Mutations in a nanobody modelled against an actinomycete Activator of Hsp90 ATPase homologue domain

The surface covered by the binder comprised a helical stretch near the target's C-terminus, neighbouring strands and a glycine-rich loop. The target was an Activator of Hsp90 ATPase homologue 1/2-like C-terminal domain-containing protein from Actinomycetes, and the binder was a 118-residue nanobody (VHH). All structures and binding outcomes described here were computed, not measured.

Target sequence, possibly a single domain: MIRTGKLSVALPPKEAFRLFTPLGEREWVDHWEPHFPDPVEDDSAPGTVFQTTGHGGTTTWVVVDREPGRRVRYARIAQGTAGTVEVVLDEAEGGSEVTVTYELTALTEDARPELAGFAEHYPEFLREWHDAIARIT

Starting nanobody: QVQLQESGGGLVQAGGSLRLSCTTSGFTDWLEPMSWFRQAPGEEREFVGRIEIDSPTTRYADSVKGRFTISRDNAKNTFYLQMNSLKTEDTAVYYCAAFSYNMIERYWGQGTQVTVSS

Predicted complex (target, then binder):
Amino acid sequence: MIRTGKLSVALPPKEAFRLFTPLGEREWVDHWEPHFPDPVEDDSAPGTVFQTTGHGGTTTWVVVDREPGRRVRYARIAQGTAGTVEVVLDEAEGGSEVTVTYELTALTEDARPELAGFAEHYPEFLREWHDAIARIT
Amino acid sequence: QVQLQESGGGLVQAGGSLRLSCTTSGFTDWLEPMSWFRQAPGEEREFVGRIEIDSPTTRYADSVKGRFTISRDNAKNTFYLQMNSLKTEDTAVYYCAAFSYNMIERYWGQGTQVTVSS
């Protein structure tokens, strides 16, 4: 499953980029508490590993690639899904145009309908990102 | 934040009926599929059934089809598992689950024990 969508952020790319880093997402993602098994100075350096824990379990993240102020890509491994999340920032009037791509594979049969539902609601998912970021910018 | 609380478990004789409830709290405007799972001792957690949020569409595991029914009361933020014609094989801890599109993860309740005696 691949979904790509866009949202506007009222900050230029260099300033907006931190919102899409592991520690920066704490500013706007509810219950986002990244745990770094090894201490880090640069939380979004390629090769960085962190974990987030929700009610349903632990998700493991690896920073796959980064162009500071412009692009970051994560591998995302959860109990029922695995794949990548990519965020690309471009300059736009009033701030940034942010392109978000989720590419996920269901690892279990009972995750397939959940992933299909996520794919159908991807525009609403990104609208929630936009609204959460707008409240703090 | 979303929290899930199961209730209604207990001891019942084979052939009997039991209704489980799952109450959600926190974000009432989340549109997520709701599911029931169960886990018998020494076994992996298995899917029981799902209800879609935007339609009355339900899906059940083959082992419970025709005996179990899932329903939802949006005004009470509660969904139900009606279990009829219970068998000793239905003995398990029953969990409700919700999928969060925002976190892309399944949230679990704490579970409620169902014991079916012969």

Residues are numbered sequentially along each chain, not by an antibody scheme. All mutations were in the binder, and each variant was made from, and compared with, the best design so far.

(1) The variant carrying p.Phe99Arg and p.Glu105Arg ranked lower than the starting design and was set aside. It replaced an aromatic and an acidic residue in CDR3, the third complementarity-determining region, with positive charges. Neither molecule could be placed reliably on the target, so contacts could not explain the result.

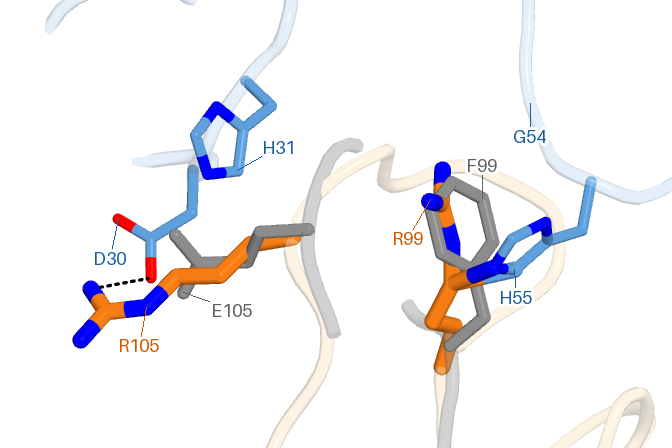
Mutations p.Phe99Arg and p.Glu105Arg near target Asp30, His31, Gly54 and His55, with the earlier binder overlaid on the new pose (old side chains gray, new ones orange, target residues blue). Dashes in these pictures mark polar contacts in a single prediction; the text counts only contacts that most of the models share.

(2) With p.Phe99His, predicted binding was essentially unchanged, and the starting design was kept. The smaller, more polar ring in CDR3 left the binder's placement uncertain.

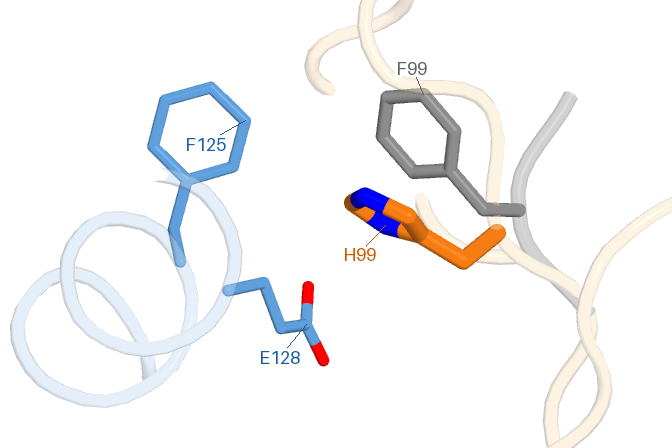
Mutation p.Phe99His near target Phe125 and Glu128, with the earlier binder overlaid on the new pose.

(3) Together, p.Phe27Ile and p.Asn102Arg made the modelled interaction much stronger. The binder now adopted a well-defined pose, in which Arg102 of CDR3 lay against the helical target residue Glu128 and formed a salt bridge with it. Ile27, in CDR1, made no consistent contact. The charge pair, which neutral asparagine cannot form, was the likelier cause, although the mutations were not tested separately. Both were carried forward.

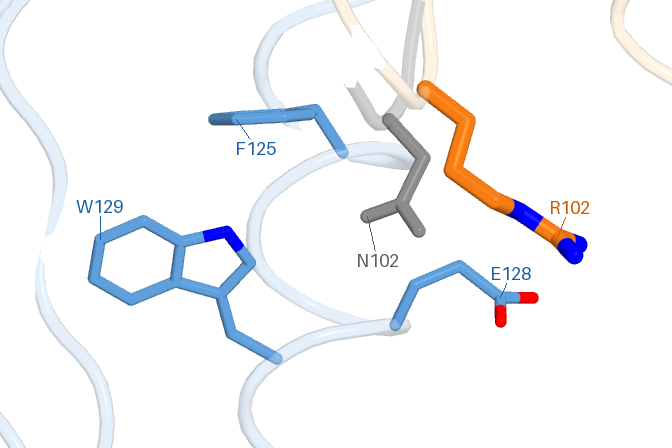
Mutation p.Asn102Arg with target Phe125, Glu128 and Trp129.

(4) The mutation p.Phe99Tyr was predicted to weaken binding and was not retained. Either ring rested against target Glu114, so the contacts did not reveal why the added hydroxyl was unfavourable.

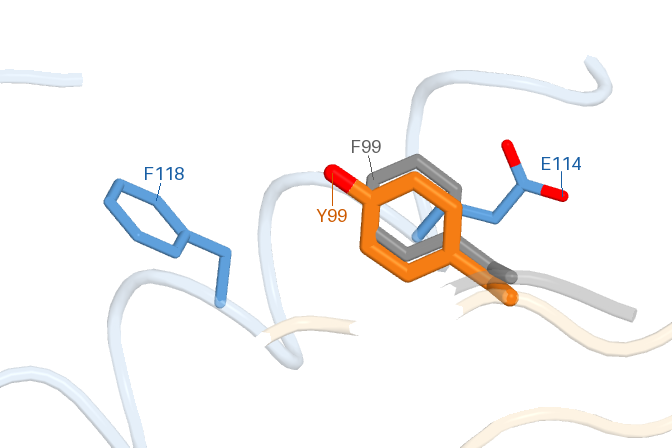
Mutation p.Phe99Tyr with target Glu114 and Phe118.

(5) A variant combining p.Arg102Lys, p.Ile104Met and p.Arg106Tyr in CDR3 ranked far lower, had no dependable pose and was discarded. Beforehand, Arg102 had paired with target Glu128. Ile104 had nestled among target Arg76, Tyr102, Phe118 and Phe125, its backbone hydrogen-bonded to Arg76. Arg106 had formed salt bridges with target Asp110 and Glu114 and a main-chain hydrogen bond with target Gly56. Lysine keeps the charge and methionine stays hydrophobic, whereas tyrosine cannot form salt bridges, but any of the three might have contributed.

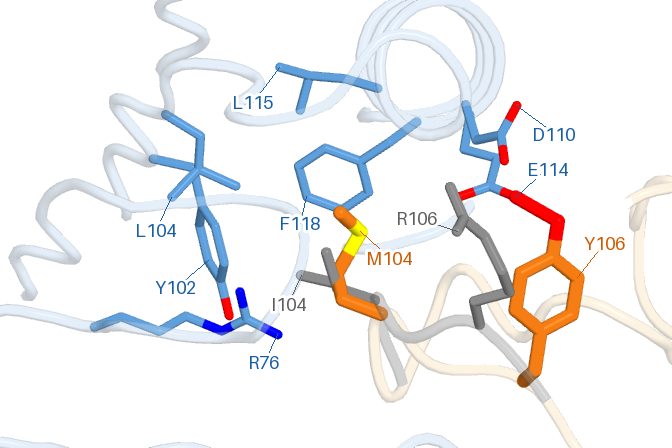
Mutations p.Ile104Met and p.Arg106Tyr with target Arg76, Tyr102, Asp110, Glu114 and Phe118.

(6) Predicted binding was much weaker with p.Ile104Asp, so isoleucine stayed. The variant no longer settled in a defined position. A carboxylate was probably costly to bury among the target's aromatic rings, even with target Arg76 nearby, and could not replace the packing of the branched hydrocarbon.

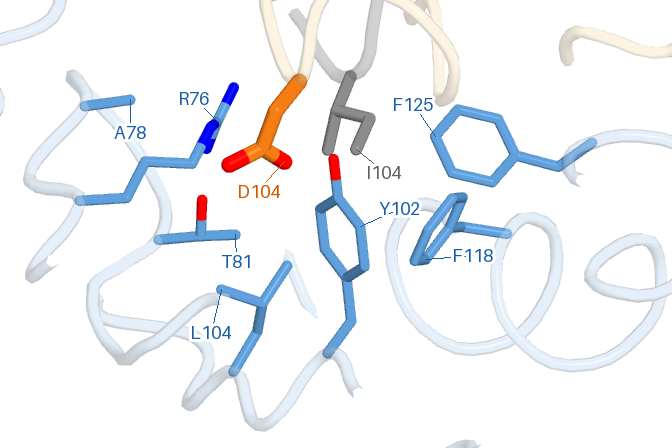
Mutation p.Ile104Asp, overlaid on the earlier pose, with target Arg76, Tyr102, Leu104, Phe118 and Phe125.

(7) The variant with p.Pro33Ile, p.Pro56Gly and p.Met103Tyr ranked higher and became the best design so far. In CDR1, Pro33 had touched target Glu114, whereas Ile33 also reached target Pro113. Position 56, in CDR2, had no persistent contact before or after. Met103 had grazed target Arg76, and Tyr103 only brushed target Asp30 and Arg76. Elsewhere, binder Glu32, Phe99 and Tyr101 gained packing against target Gly117, Phe118 and Glu124, respectively. This suggested a closer fit along the helical stretch, though no single mutation could be credited.

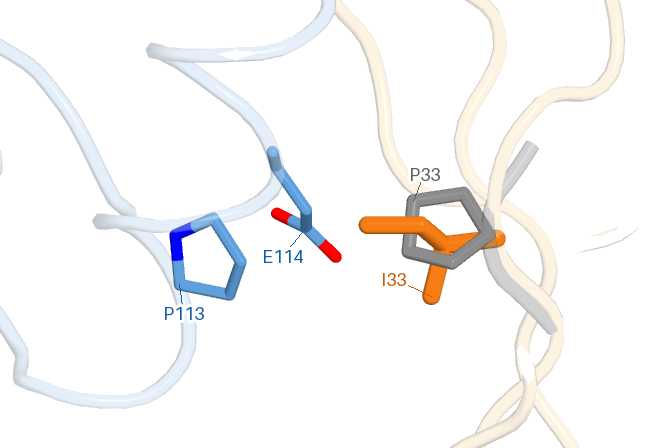
Mutation p.Pro33Ile with target Pro113 and Glu114.

(8) Introducing p.Glu32Asp, p.Arg50Lys and p.Arg106Ala made the modelled interaction far weaker, and none was kept. Glu32, in CDR1, had lain against target Gly117 and His121, and Arg50, in CDR2, against target Pro113. The variant could not be positioned with confidence. Two mutations preserved charge, but alanine removed the group that had paired with target Asp110 and Glu114. That loss was a plausible cause, though it was not isolated.

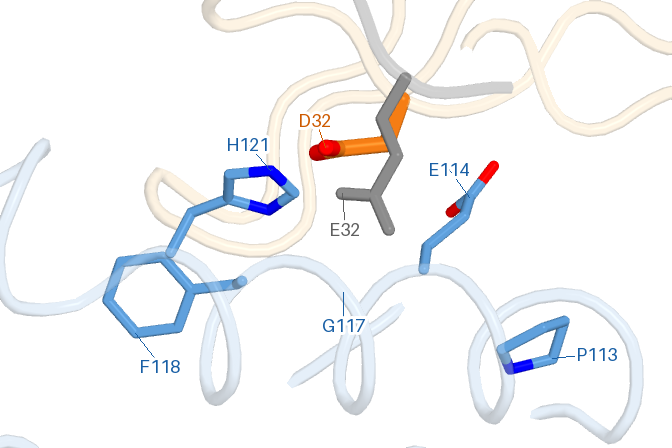
Mutation p.Glu32Asp, overlaid on the earlier pose, with target Glu114, Gly117, Phe118 and His121.

(9) The mutation p.Glu32Asn was predicted to strengthen binding and was carried forward. Despite its packing, Glu32 had held a negative charge close to target Glu120. Neutral Asn32 made no lasting contact, so relief of repulsion may have outweighed the lost packing. The binder also engaged the glycine-rich loop: Gln1 hydrogen-bonded to the backbone of target Gly56, Val2 formed a main-chain hydrogen bond with target His55, and Trp30 leaned on that histidine. In exchange, binder Gln1, Trp30 and Ile33 lost their packing against target His31, Glu128 and Pro113, respectively.

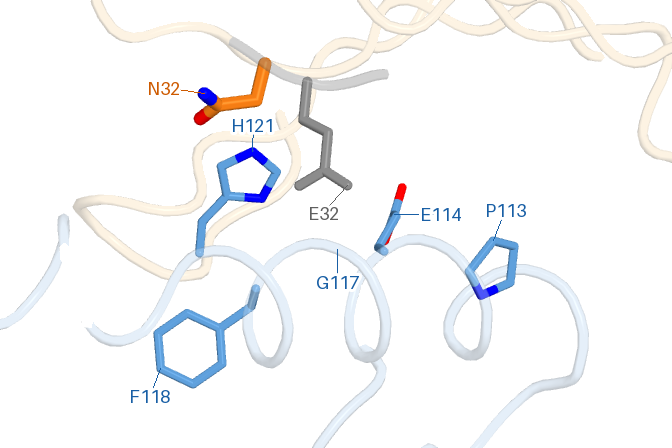
Mutation p.Glu32Asn with target Glu114, Gly117, Phe118 and His121.

(10) With p.Arg102Tyr, the design ranked lower, and arginine was retained. Tyrosine packed against target Phe125 and Glu128 but gave up the salt bridge to the latter. Binder Tyr103 gained a hydrogen bond to the backbone of target Asp30, while Gln1 lost its bond to target Gly56. Charge pairing appeared to be worth more here than aromatic packing.

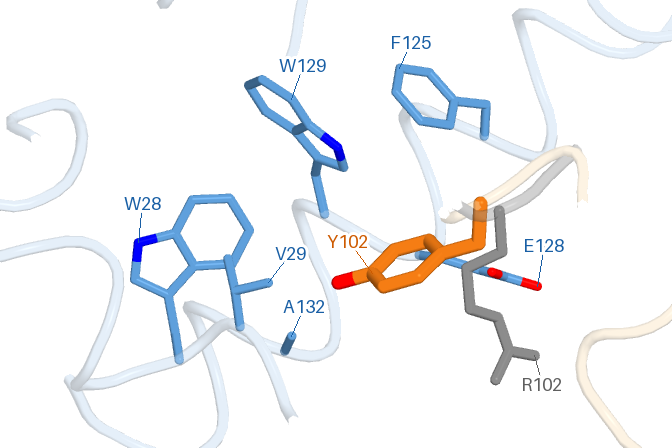
Mutation p.Arg102Tyr with target Phe125, Glu128 and Trp129.

(11) The modelled interaction became much weaker with p.Ile104Trp, which was dropped. Isoleucine had fitted among target Arg76, Tyr102, Leu104, Phe118 and Phe125, whereas tryptophan yielded no reliable pose. The indole was probably too bulky. Taken with the aspartate result, this implied a pocket selective for size and shape as well as hydrophobicity.

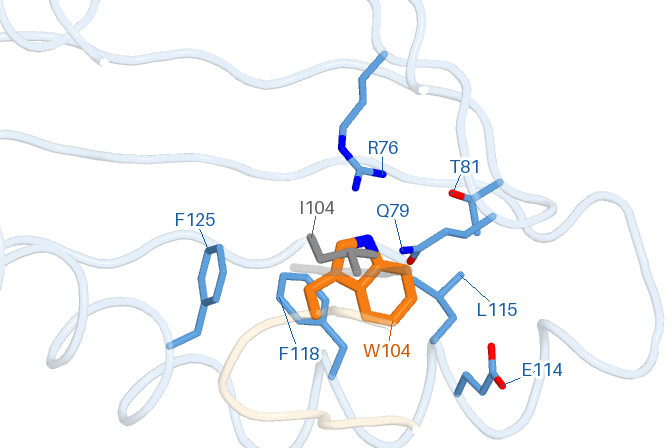
Mutation p.Ile104Trp with target Arg76, Leu115, Phe118 and Phe125.

(12) Combining p.Tyr101Arg, p.Tyr103Trp and p.Glu105Tyr was predicted to weaken binding greatly, and the best design so far stood. Tyr101 had covered target Gly117, Phe118 and His121, of which arginine kept only His121. Tyr103 had by now been lying against target His55, its backbone hydrogen-bonded to target Arg76; tryptophan touched target Asp30 and His55 without that bond. Tyr105 spread across target His55, Gly56 and Gly57, where glutamate had met only Gly57. The pose shifted, and binder Gln1 and Val2 lost their hydrogen bonds to this loop. The added aromatic contact apparently did not offset the combined losses.

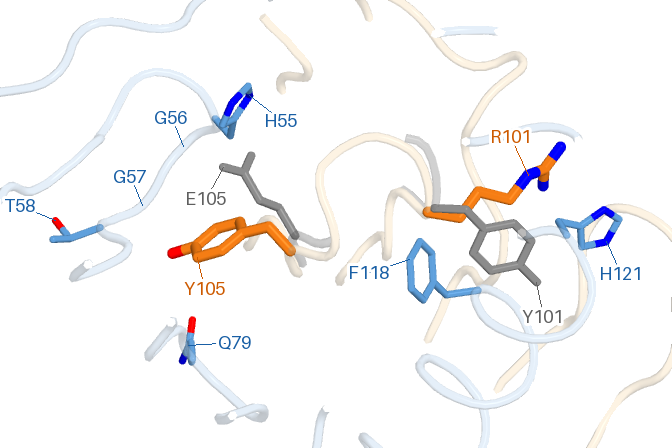
Mutations p.Tyr101Arg and p.Glu105Tyr with target His55, Gly56, Gly57, Phe118 and His121.

(13) At the same positions, p.Tyr101Leu, p.Tyr103Leu and p.Glu105Asp gave far weaker predicted binding and were not adopted. The binder took a different pose. Leu101 contacted target Val29, Glu128 and Trp129, its backbone hydrogen-bonded to the last, and Leu103 met target Gly54. Asp105 sat near the like-charged target Glu114. Both the missing rings and this repulsion may have mattered, but their effects could not be separated.

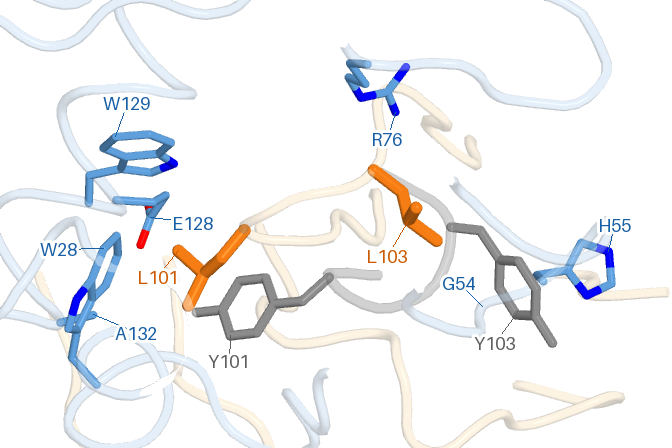
Mutations p.Tyr101Leu and p.Tyr103Leu near target Gly54, His55, Glu128 and Trp129, with the earlier binder overlaid on the new pose.

(14) The variant bearing p.Phe99Trp, p.Tyr101His and p.Arg106Lys ranked much lower and was set aside. Its placement was too uncertain to assign contacts. It enlarged the ring resting on target Glu114 and shrank the one covering target Gly117, Phe118 and His121. It also removed the guanidinium group of Arg106, a residue that had bridged target Asp110 and Glu114 and hydrogen-bonded to the Asp110 backbone. Lysine may not reproduce that network, although either ring change could also have been responsible.

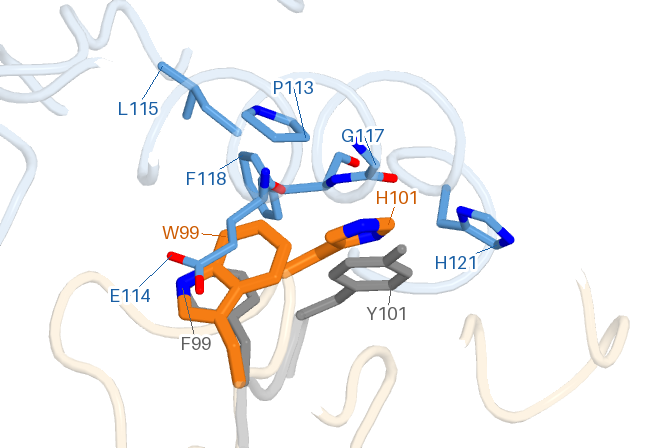
Mutations p.Phe99Trp and p.Tyr101His, overlaid on the earlier pose, with target Glu114, Gly117, Phe118 and His121.

(15) Predicted binding was weaker with p.Trp30Ile in CDR1, and tryptophan was kept. The indole had rested on target His55, whereas the smaller isoleucine found no stable partner. Binder Gln1 and Val2 lost their hydrogen bonds to target Gly56 and His55, although the Gln1 backbone gained one to His55. The large ring may therefore have helped hold the binder against this loop.

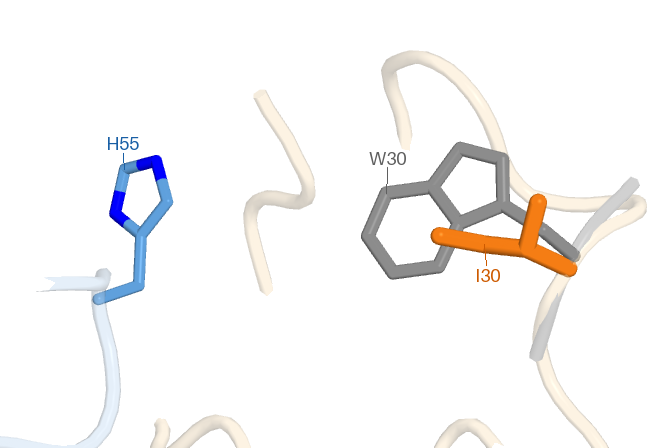
Mutation p.Trp30Ile with target His55.

The best design overall was variant 9, which carried p.Phe27Ile, p.Glu32Asn, p.Pro33Ile, p.Pro56Gly, p.Asn102Arg and p.Met103Tyr. It ranked far higher than the starting design, and its interface was predicted with confidence.

Final nanobody: QVQLQESGGGLVQAGGSLRLSCTTSGITDWLNIMSWFRQAPGEEREFVGRIEIDSGTTRYADSVKGRFTISRDNAKNTFYLQMNSLKTEDTAVYYCAAFSYRYIERYWGQGTQVTVSS

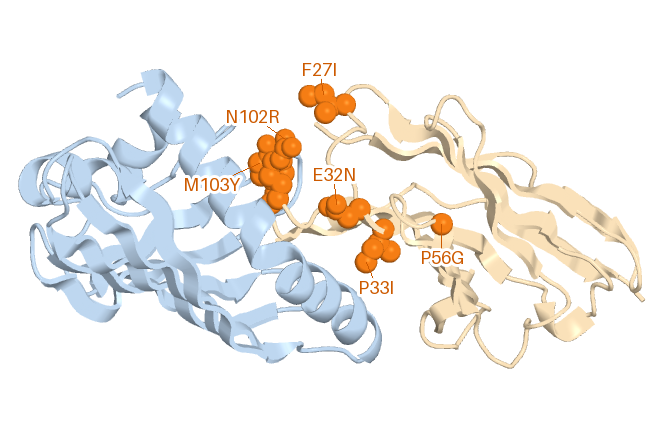
The final complex, with the target pale blue, the binder pale orange and the side chains that differ from the start as orange spheres.

The predictions favoured an interface carried mainly by CDR3. At its centre was a medium-sized, branched hydrophobic residue, Ile104, in the pocket formed by target Arg76, Tyr102, Leu104, Phe118 and Phe125. Arginines on either side met acidic target residues, Arg102 pairing with Glu128 and Arg106 with Asp110 and Glu114. Phenylalanine was preferred to tyrosine at binder position 99, against target Glu114. Binder Tyr101 suited the helical surface, and Tyr103 and Glu105 the glycine-rich loop, although these three and Arg106 were only ever changed alongside other residues.

Outside CDR3, the predictions favoured a large aromatic at binder position 30, against target His55, and a neutral residue at 32, while Ile33 supplied packing against target Glu114. They argued against aspartate or tryptophan at 104, an acidic side chain near target Glu120, trading the arginine salt bridges for packing, and replacing both Tyr101 and Tyr103 together with Glu105.